Designing a nanobody against a putative transcriptional regulator from Hyella patelloides

We start with a 126-residue nanobody that rests its CDR2 and CDR3 loops against helices and loops of the target, a putative transcriptional regulator from Hyella patelloides. All the structures are computer models, and every effect on binding is predicted from them rather than measured.

The target sequence: MTRKFMNKRKELGLTQRQVAEAVGVTVQTVSNWETGLYNPKLTLEQVDKLCQVLQSDIKEVKEMFVS

The starting nanobody: QVQLVESGGGLVQAGGSLRLSCAASGRTDSISSTGWFRQAQGKEREFVATINFDIKLTYYTNSVKGRFTISRDDATNTVYLQMNSLKPEDTAIYYCAASESRGPYALTKAEKYDYWGQGTQVTVSS

The predicted pose of the binder on its target:
């Protein structure tokens, strides 16, 4: 099972490390988001950074983490 | 206001390299991102690359990934596009553009950019 988040990251040409550093989480956290092990639990600032990273608004980002 | 001046365009053989510069002047502290677009004869303007100054990430259209690199020199308010392994299909007028949008997303869309340069011609011959 592949989350839409991983597809979007790859489409944008970003590594897991680039996402992690911009959002302020570990690379392992980003990996766990992609495998479906964990959902993001972020501060408002981190959500803002995630939206910027993914070039997407909050509604679009939320959809990337649902099945 | 912000003024953008492109330079570095020219004629180059396929396989060659060029480095485009986008120098910003004026109220440059309001700029949150700078990108490059191009327009080939008879085609619509298309996104090439952009850099988001806040999160320090770069984005590229698929046809230039691995060949083009966008970068920023904070000290000179200049953004560069290093173009390697150039192909005839890269021939176009290249425009730099700057955005003042806070928290900028959708930077592949030209309408998200507030200021535009005059353009510089890049011609790649076989």
């Amino acid at each position: 099972m592949t989350r839409k988040f991983m597809n979007k990251r790859k489409e944008l040409g970003l590594t897991q490390r680039q996402v992690a550093e911009a959002v302020g989480v570990t690379v392992q956290t980003v990996s766990n988001w992609e495998t479906g092990l964990y959902n993001p639990k972020l501060t408002l600032e981190q959500v803002d950074k995630l939206c910027q990273v993914l070039q997407s608004d909050i509604k679009e980002v939320k959809e990337m983490f649902v099945s | 206001q912000v003024q953008l001046v492109e330079s570095g365009g020219g004629l180059v053989q396929a396989g060659g390299s060029l480095r485009l510069s986008c120098a910003a002047s004026g109220r440059t502290d309001s700029i949150s991102s700078t990108g490059w677009f191009r327009q080939a004869q008879g085609k619509e303007r298309e996104f090439v690359a952009t850099i988001n100054f806040d999160i320090k990430l770069t984005y590229y259209t698929n046809s230039v990934k691995g060949r083009f690199t966008i970068s920023r020199d904070d000290a000179t308010n200049t953004v560069y596009l290093q173009m390697n392994s150039l192909k005839p299909e890269d021939t176009a007028i290249y425009y730099c553009a700057a955005s003042e949008s806070r928290g900028p997303y959708a930077l592949t869309k030209a309408e998200k950019y507030d200021y535009w340069g005059q353009g510089t011609q890049v011609t790649v011959s076989s």

I number residues sequentially along each chain, without an antibody numbering scheme. In CDR2, Ile55, Leu57 and Tyr59 cover a largely hydrophobic patch that includes the target's Leu12, Leu14 and Val53, while Asn52 hydrogen-bonds to the target's Gln52. In CDR3, residues 104 to 107 gather around the target's Gln55, and framework Lys65 reaches the backbone of the target's Glu11. Each trial mutates the best design so far, which I call the parent sequence.

Trial 1. We put leucine in place of Ile55, in CDR2. If I had to sum up the prediction in a word, it'd be neutral. Leucine keeps isoleucine's packing against the target's Gln52 and Val53 and adds Ala22, for no clear gain. Either greasy side chain seems to serve, and isoleucine stays.

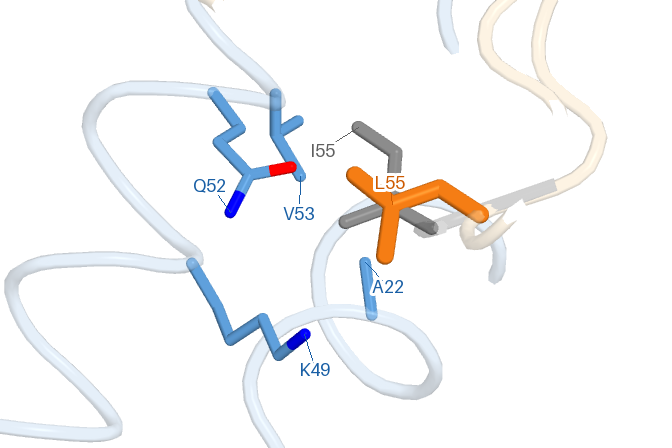
Leucine in place of Ile55 near the target's Ala22, Gln52 and Val53, with the old side chain gray, the new one orange and target residues blue. In every panel, a dashed line is a polar contact in that particular model; the discussion ignores those that don't recur across predictions.

Trial 2. Next is aspartate in place of Gly103, in CDR3. Predicted binding strength is far lower than for the parent sequence. Glycine only grazes the target's Gln52, and the variant finds no reliable pose. A negative charge near the target's Asp48 may be unwelcome.

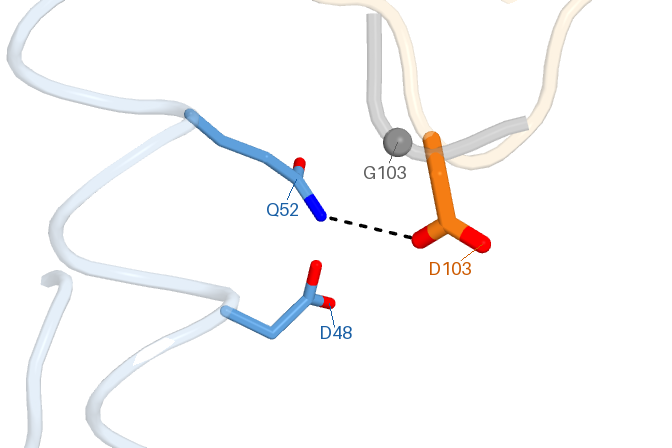
Aspartate in place of Gly103, beside the target's Asp48 and Gln52.

Trial 3. We combine tyrosine in place of Asn52 with threonine in place of Leu107. Following these mutations, the target is expected to be bound far worse. Asparagine hydrogen-bonds to the target's Gln52, and leucine lies against its Gln55. The variant cannot be placed with confidence, and we can't say which mutation is responsible.

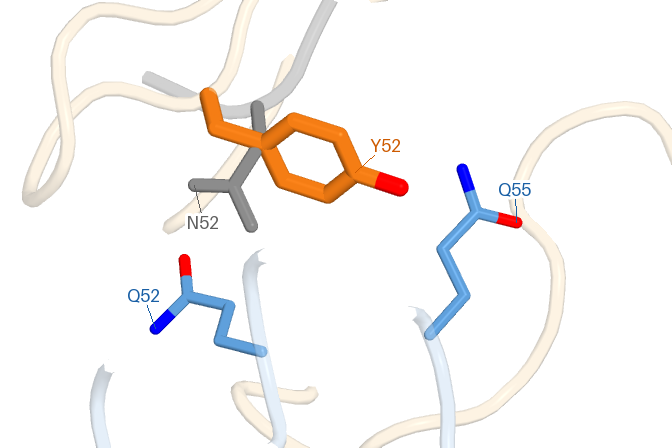
Tyrosine in place of Asn52, with the target's Gln52 and Gln55.

Trial 4. Now take leucine in place of Tyr59, in CDR2. Predicted affinity for the target: greatly reduced. Tyrosine nestles against the target's Leu12, Leu14 and Gln55 and hydrogen-bonds to the backbone of its Gln52 and Val53. Leucine has neither ring nor hydroxyl, which may be why no convincing complex emerges.

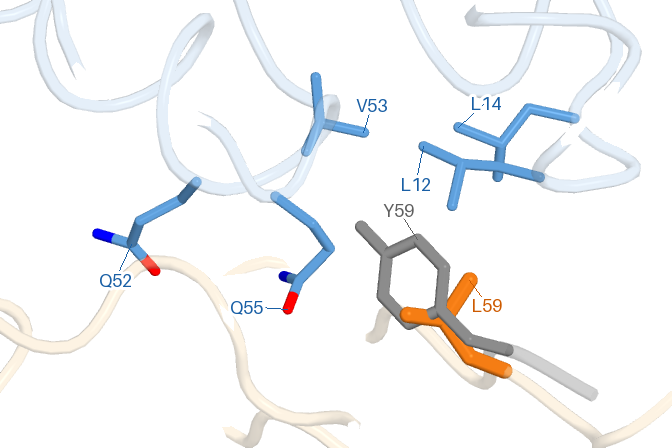
Leucine in place of Tyr59, among the target's Leu12, Leu14, Gln52, Val53 and Gln55.

Trial 5. We try serine in place of Asp54, also in CDR2. In a word, the prediction is better. Aspartate hardly meets the target's Lys49 and Gln52, whereas serine hydrogen-bonds to Lys49. An acid beside a lysine sounds attractive, but a neutral group that actually makes a bond appears more useful. Ser54 joins the parent sequence.

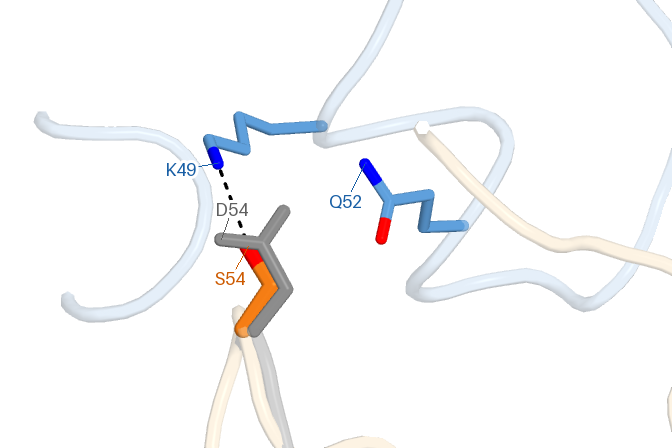
Serine in place of Asp54, near the target's Lys49 and Gln52.

Trial 6. Here glutamine goes in place of both Gly103 and Leu107. Computed binding strength falls far below that of the parent sequence. Glycine skims the target's Asp48 and Gln52, while leucine gives its Gln55 both packing and a backbone hydrogen bond. With no trustworthy pose for the variant, losing leucine's nonpolar surface is only one possible cause.

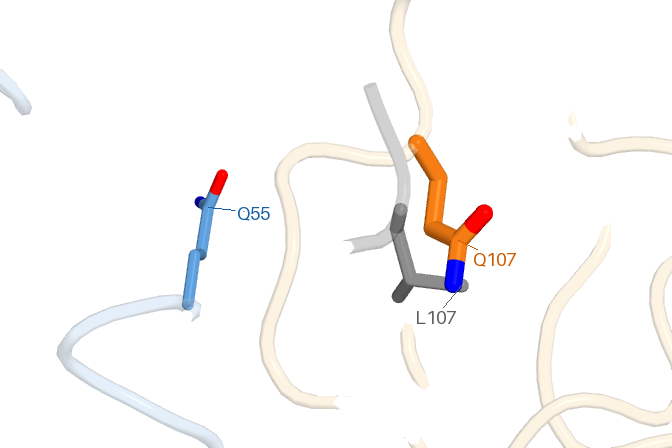
Glutamine in place of Leu107, beside the target's Gln55.

Trial 7. We pair phenylalanine in place of Leu57 with glutamate in place of Tyr59. Afterwards, the target is predicted to be bound far more weakly. Leu57 normally sits against the target's Leu14, Gln18 and Val53, next to the tyrosine's patch, and the variant has no dependable pose. A charge among leucines is probably costly, so phenylalanine's own effect remains unknown.

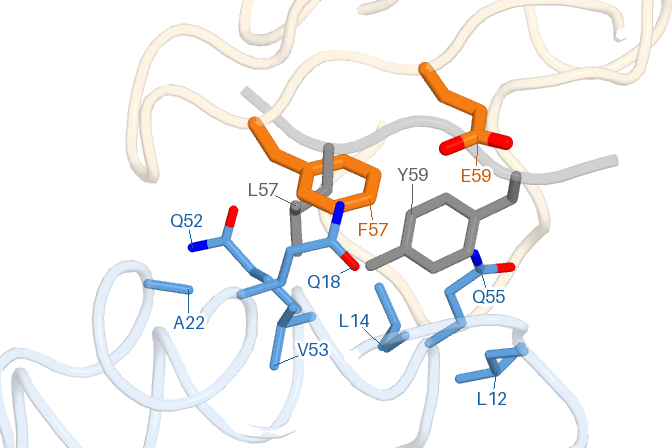
Phenylalanine in place of Leu57 and glutamate in place of Tyr59, near the target's Leu12, Leu14, Gln18 and Val53.

Trial 8. Consider asparagine in place of Leu57, with leucine in place of Gly103. Modelled affinity: sharply reduced. The variant settles on no clear pose. Polar asparagine would cover the target's Leu14 and Val53 poorly, but the new bulk near its Asp48 could matter too.

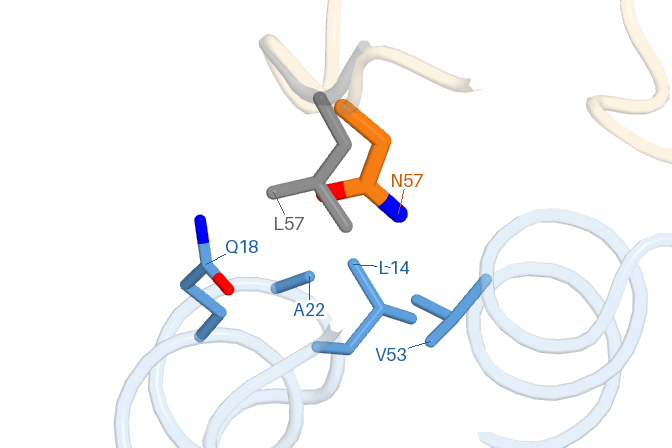
Asparagine in place of Leu57, overlaid on the earlier design's pose by the target's Leu14, Gln18 and Val53.

Trial 9. We put glycine in place of Ala106, in CDR3. My one-word summary of the prediction is worse. In the current parent sequence, alanine scarcely contacts the target's Gln55, while glycine makes a backbone hydrogen bond to it. The contacts don't explain the loss; perhaps glycine leaves the loop too flexible.

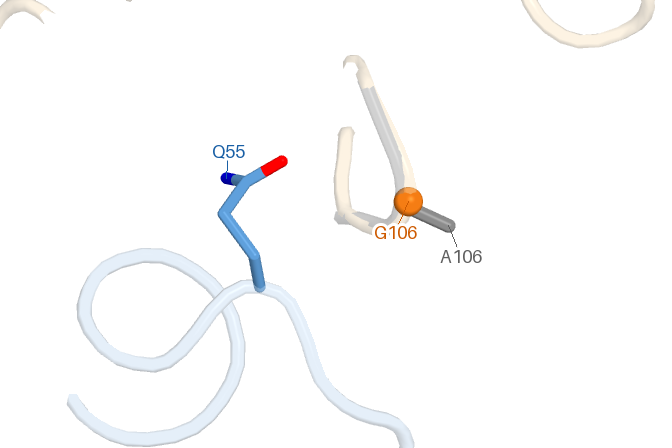
Glycine in place of Ala106, next to the target's Gln55.

Trial 10. Next comes glutamine in place of Ser54. Predicted binding strength seems level with the parent sequence. A hydrogen bond to the target's Lys49 is traded for one to its Gln52, suggesting that either neutral, polar residue can do the job. We keep serine.

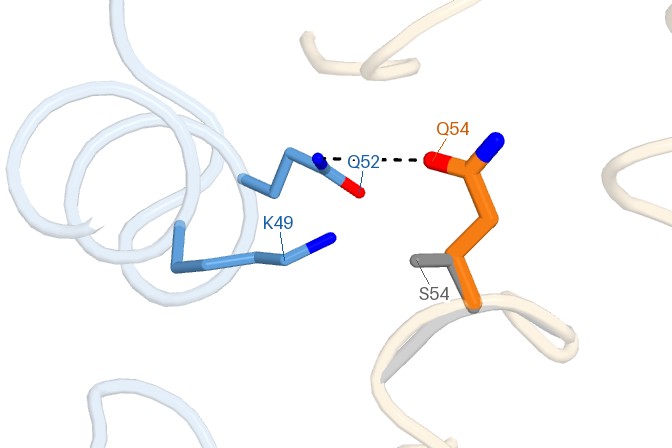
Glutamine in place of Ser54, with the target's Lys49 and Gln52.

Trial 11. We take asparagine in place of Leu57, now with isoleucine in place of Gly103. With these mutations, the target is expected to be held far less well. Again no credible pose replaces leucine's packing on the target's Leu14, Gln18 and Val53. Asparagine is shared with trial 8, but both trials also alter Gly103, so the cause stays open.

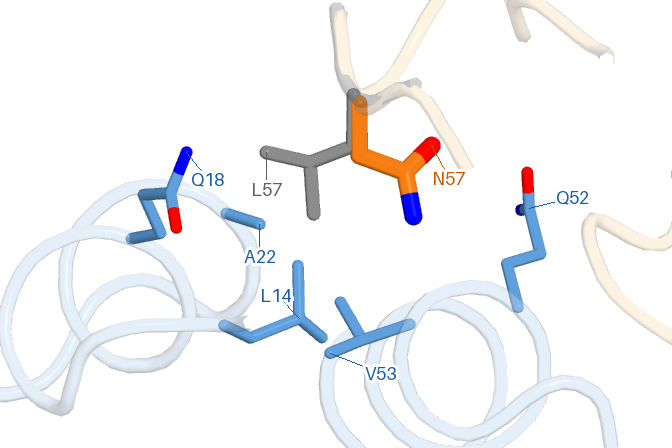
Asparagine in place of Leu57, superimposed on the earlier design's pose near the target's Leu14, Gln18, Ala22 and Val53.

Trial 12. Now we have valine in place of Thr108, in CDR3. Computed affinity: greatly reduced. Threonine only brushes the target's Gln55, yet its similarly shaped replacement leaves the complex without a reliable model. So slight a contact doesn't account for this.

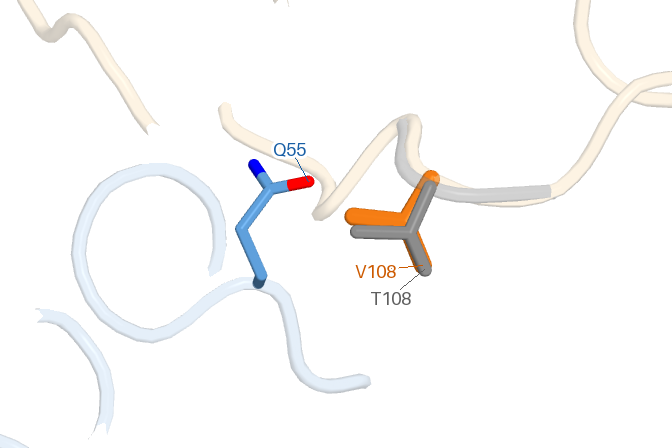
Valine in place of Thr108, laid over the earlier design's pose beside the target's Gln55.

Trial 13. We combine phenylalanine in place of Gly103 with glycine in place of Ala106. Put in a word, the prediction is worse. Where contacts were faint, the ring now lies against the target's Asp48 and Gly106 bonds through its backbone to Gln55. The binder's Pro104 also picks up the target's Gln52. Since Gly106 was unfavorable alone, the ring need not be at fault.

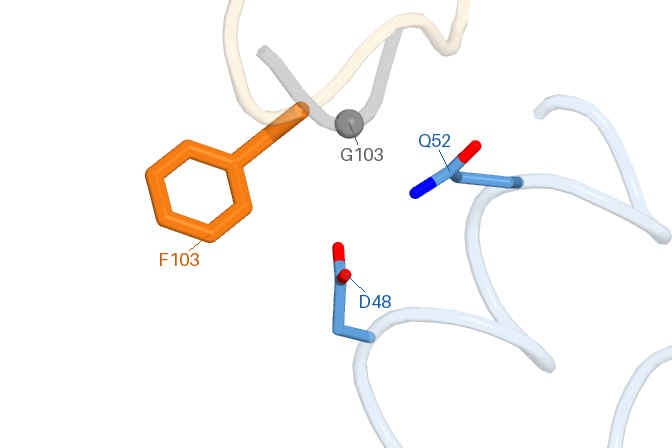
Phenylalanine in place of Gly103, near the target's Asp48 and Gln52.

Trial 14. We try phenylalanine in place of Thr108. Predicted binding strength is higher than for the parent sequence. Threonine hardly reached the target's Gln55, but the ring packs against both Gln55 and Leu12, and the binder's Pro104 regains a backbone hydrogen bond to Gln55. Given the valine result, reach probably matters more than greasiness alone. Phe108 is carried forward.

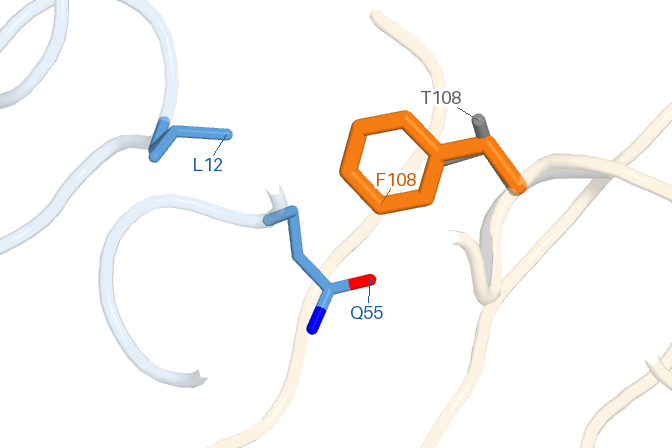
Phenylalanine in place of Thr108, by the target's Leu12 and Gln55.

Trial 15. Here is phenylalanine in place of Tyr59. Following this mutation, the target is predicted to be bound far worse. The ring still contacts the target's Leu12, Leu14 and Gln55, and now Val53, but the hydrogen bonds to the backbone of Gln52 and Val53 vanish, as does the binder's Pro104 bond to Gln55. Only a hydroxyl is removed, so I infer that it anchors this patch.

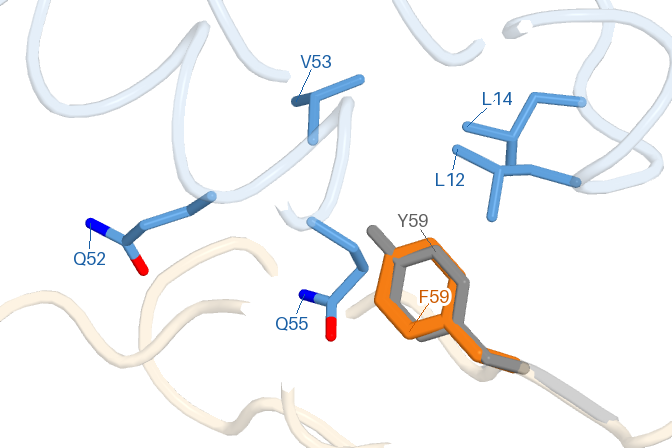
Phenylalanine in place of Tyr59, surrounded by the target's Leu12, Leu14, Gln52, Val53 and Gln55.

Trial 16. We put phenylalanine in place of Tyr105, in CDR3. Expected affinity: reduced. Packing on the target's Gln55, Ser56 and Asp57 survives, and the binder's Pro104 gains contact with the target's Cys51. However, two backbone hydrogen bonds go, from residue 105 to Ser56 and from Ala106 to Gln55. The hydroxyl may help indirectly, by positioning the loop.

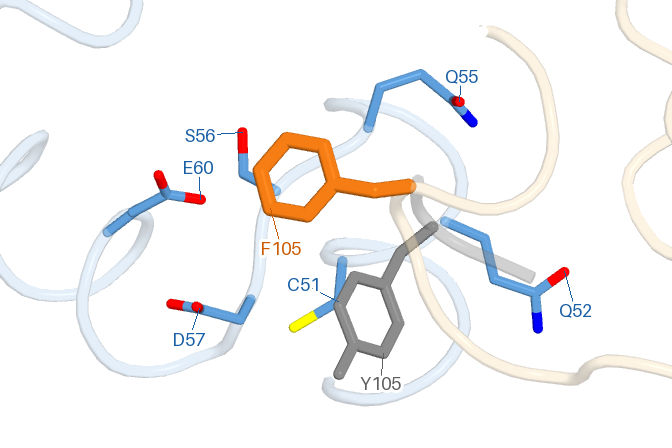
Phenylalanine in place of Tyr105, near the target's Cys51, Gln55, Ser56 and Asp57.

Trial 17. We pair tyrosine in place of Gly103 with histidine in place of Ala106. Summed up in a word, the prediction is better. Histidine keeps alanine's backbone bond to the target's Gln55, packs against its Ser56 and Asp57, and hydrogen-bonds to Glu60 and the Asp57 backbone. Tyrosine, like glycine, only skims the target's Asp48, while the binder's Pro104 and Tyr105 gain packing on Gln52 and Cys51 respectively. A hydrogen-bond donor plausibly suits this acidic stretch, but neither mutation is tested alone, and we keep both.

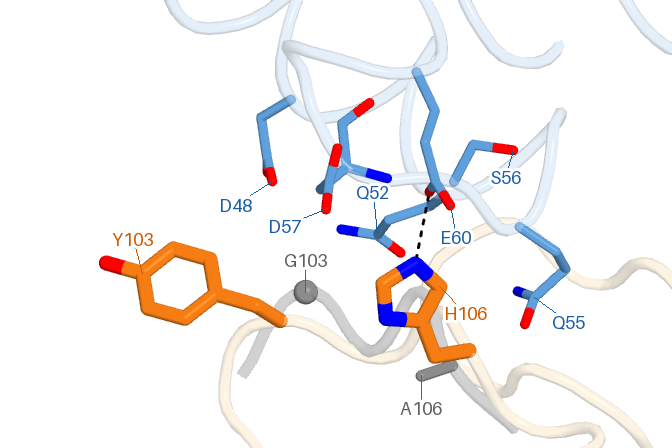
Tyrosine in place of Gly103 and histidine in place of Ala106, with the target's Asp48, Gln55, Ser56, Asp57 and Glu60.

The best design overall carries Ser54, Tyr103, His106 and Phe108. It is predicted to bind far better than the starting nanobody, with moderate confidence in the modelled interface.

Its sequence: QVQLVESGGGLVQAGGSLRLSCAASGRTDSISSTGWFRQAQGKEREFVATINFSIKLTYYTNSVKGRFTISRDDATNTVYLQMNSLKPEDTAIYYCAASESRYPYHLFKAEKYDYWGQGTQVTVSS

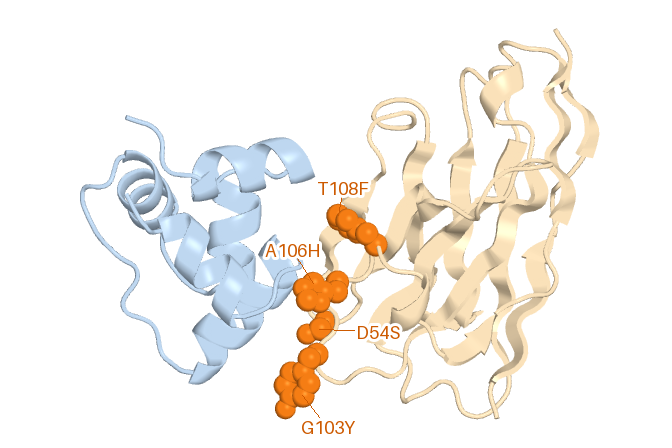
The final complex, with the target pale blue, the binder pale orange and side chains that differ from the start as orange spheres.

So what does this target want? In CDR2, the predictions favor tyrosine at 59, with its ring against the target's Leu12 and Leu14 and its hydroxyl available to the backbone of Gln52 and Val53. They favor a neutral hydrogen-bonding residue at 54 and accept isoleucine or leucine at 55. Asn52, Leu57 and Leu107 are prudent to keep, though they were changed only in pairs.

In CDR3, the predictions favor backbone hydrogen bonds to the target's Gln55, tyrosine at 105, and a ring at 108 that reaches the target's Leu12. They also favor Tyr103 together with His106, which extends the interface to the target's Glu60. They argue against aspartate at 103, glycine at 106, valine at 108, and removing the hydroxyl from Tyr59 or Tyr105.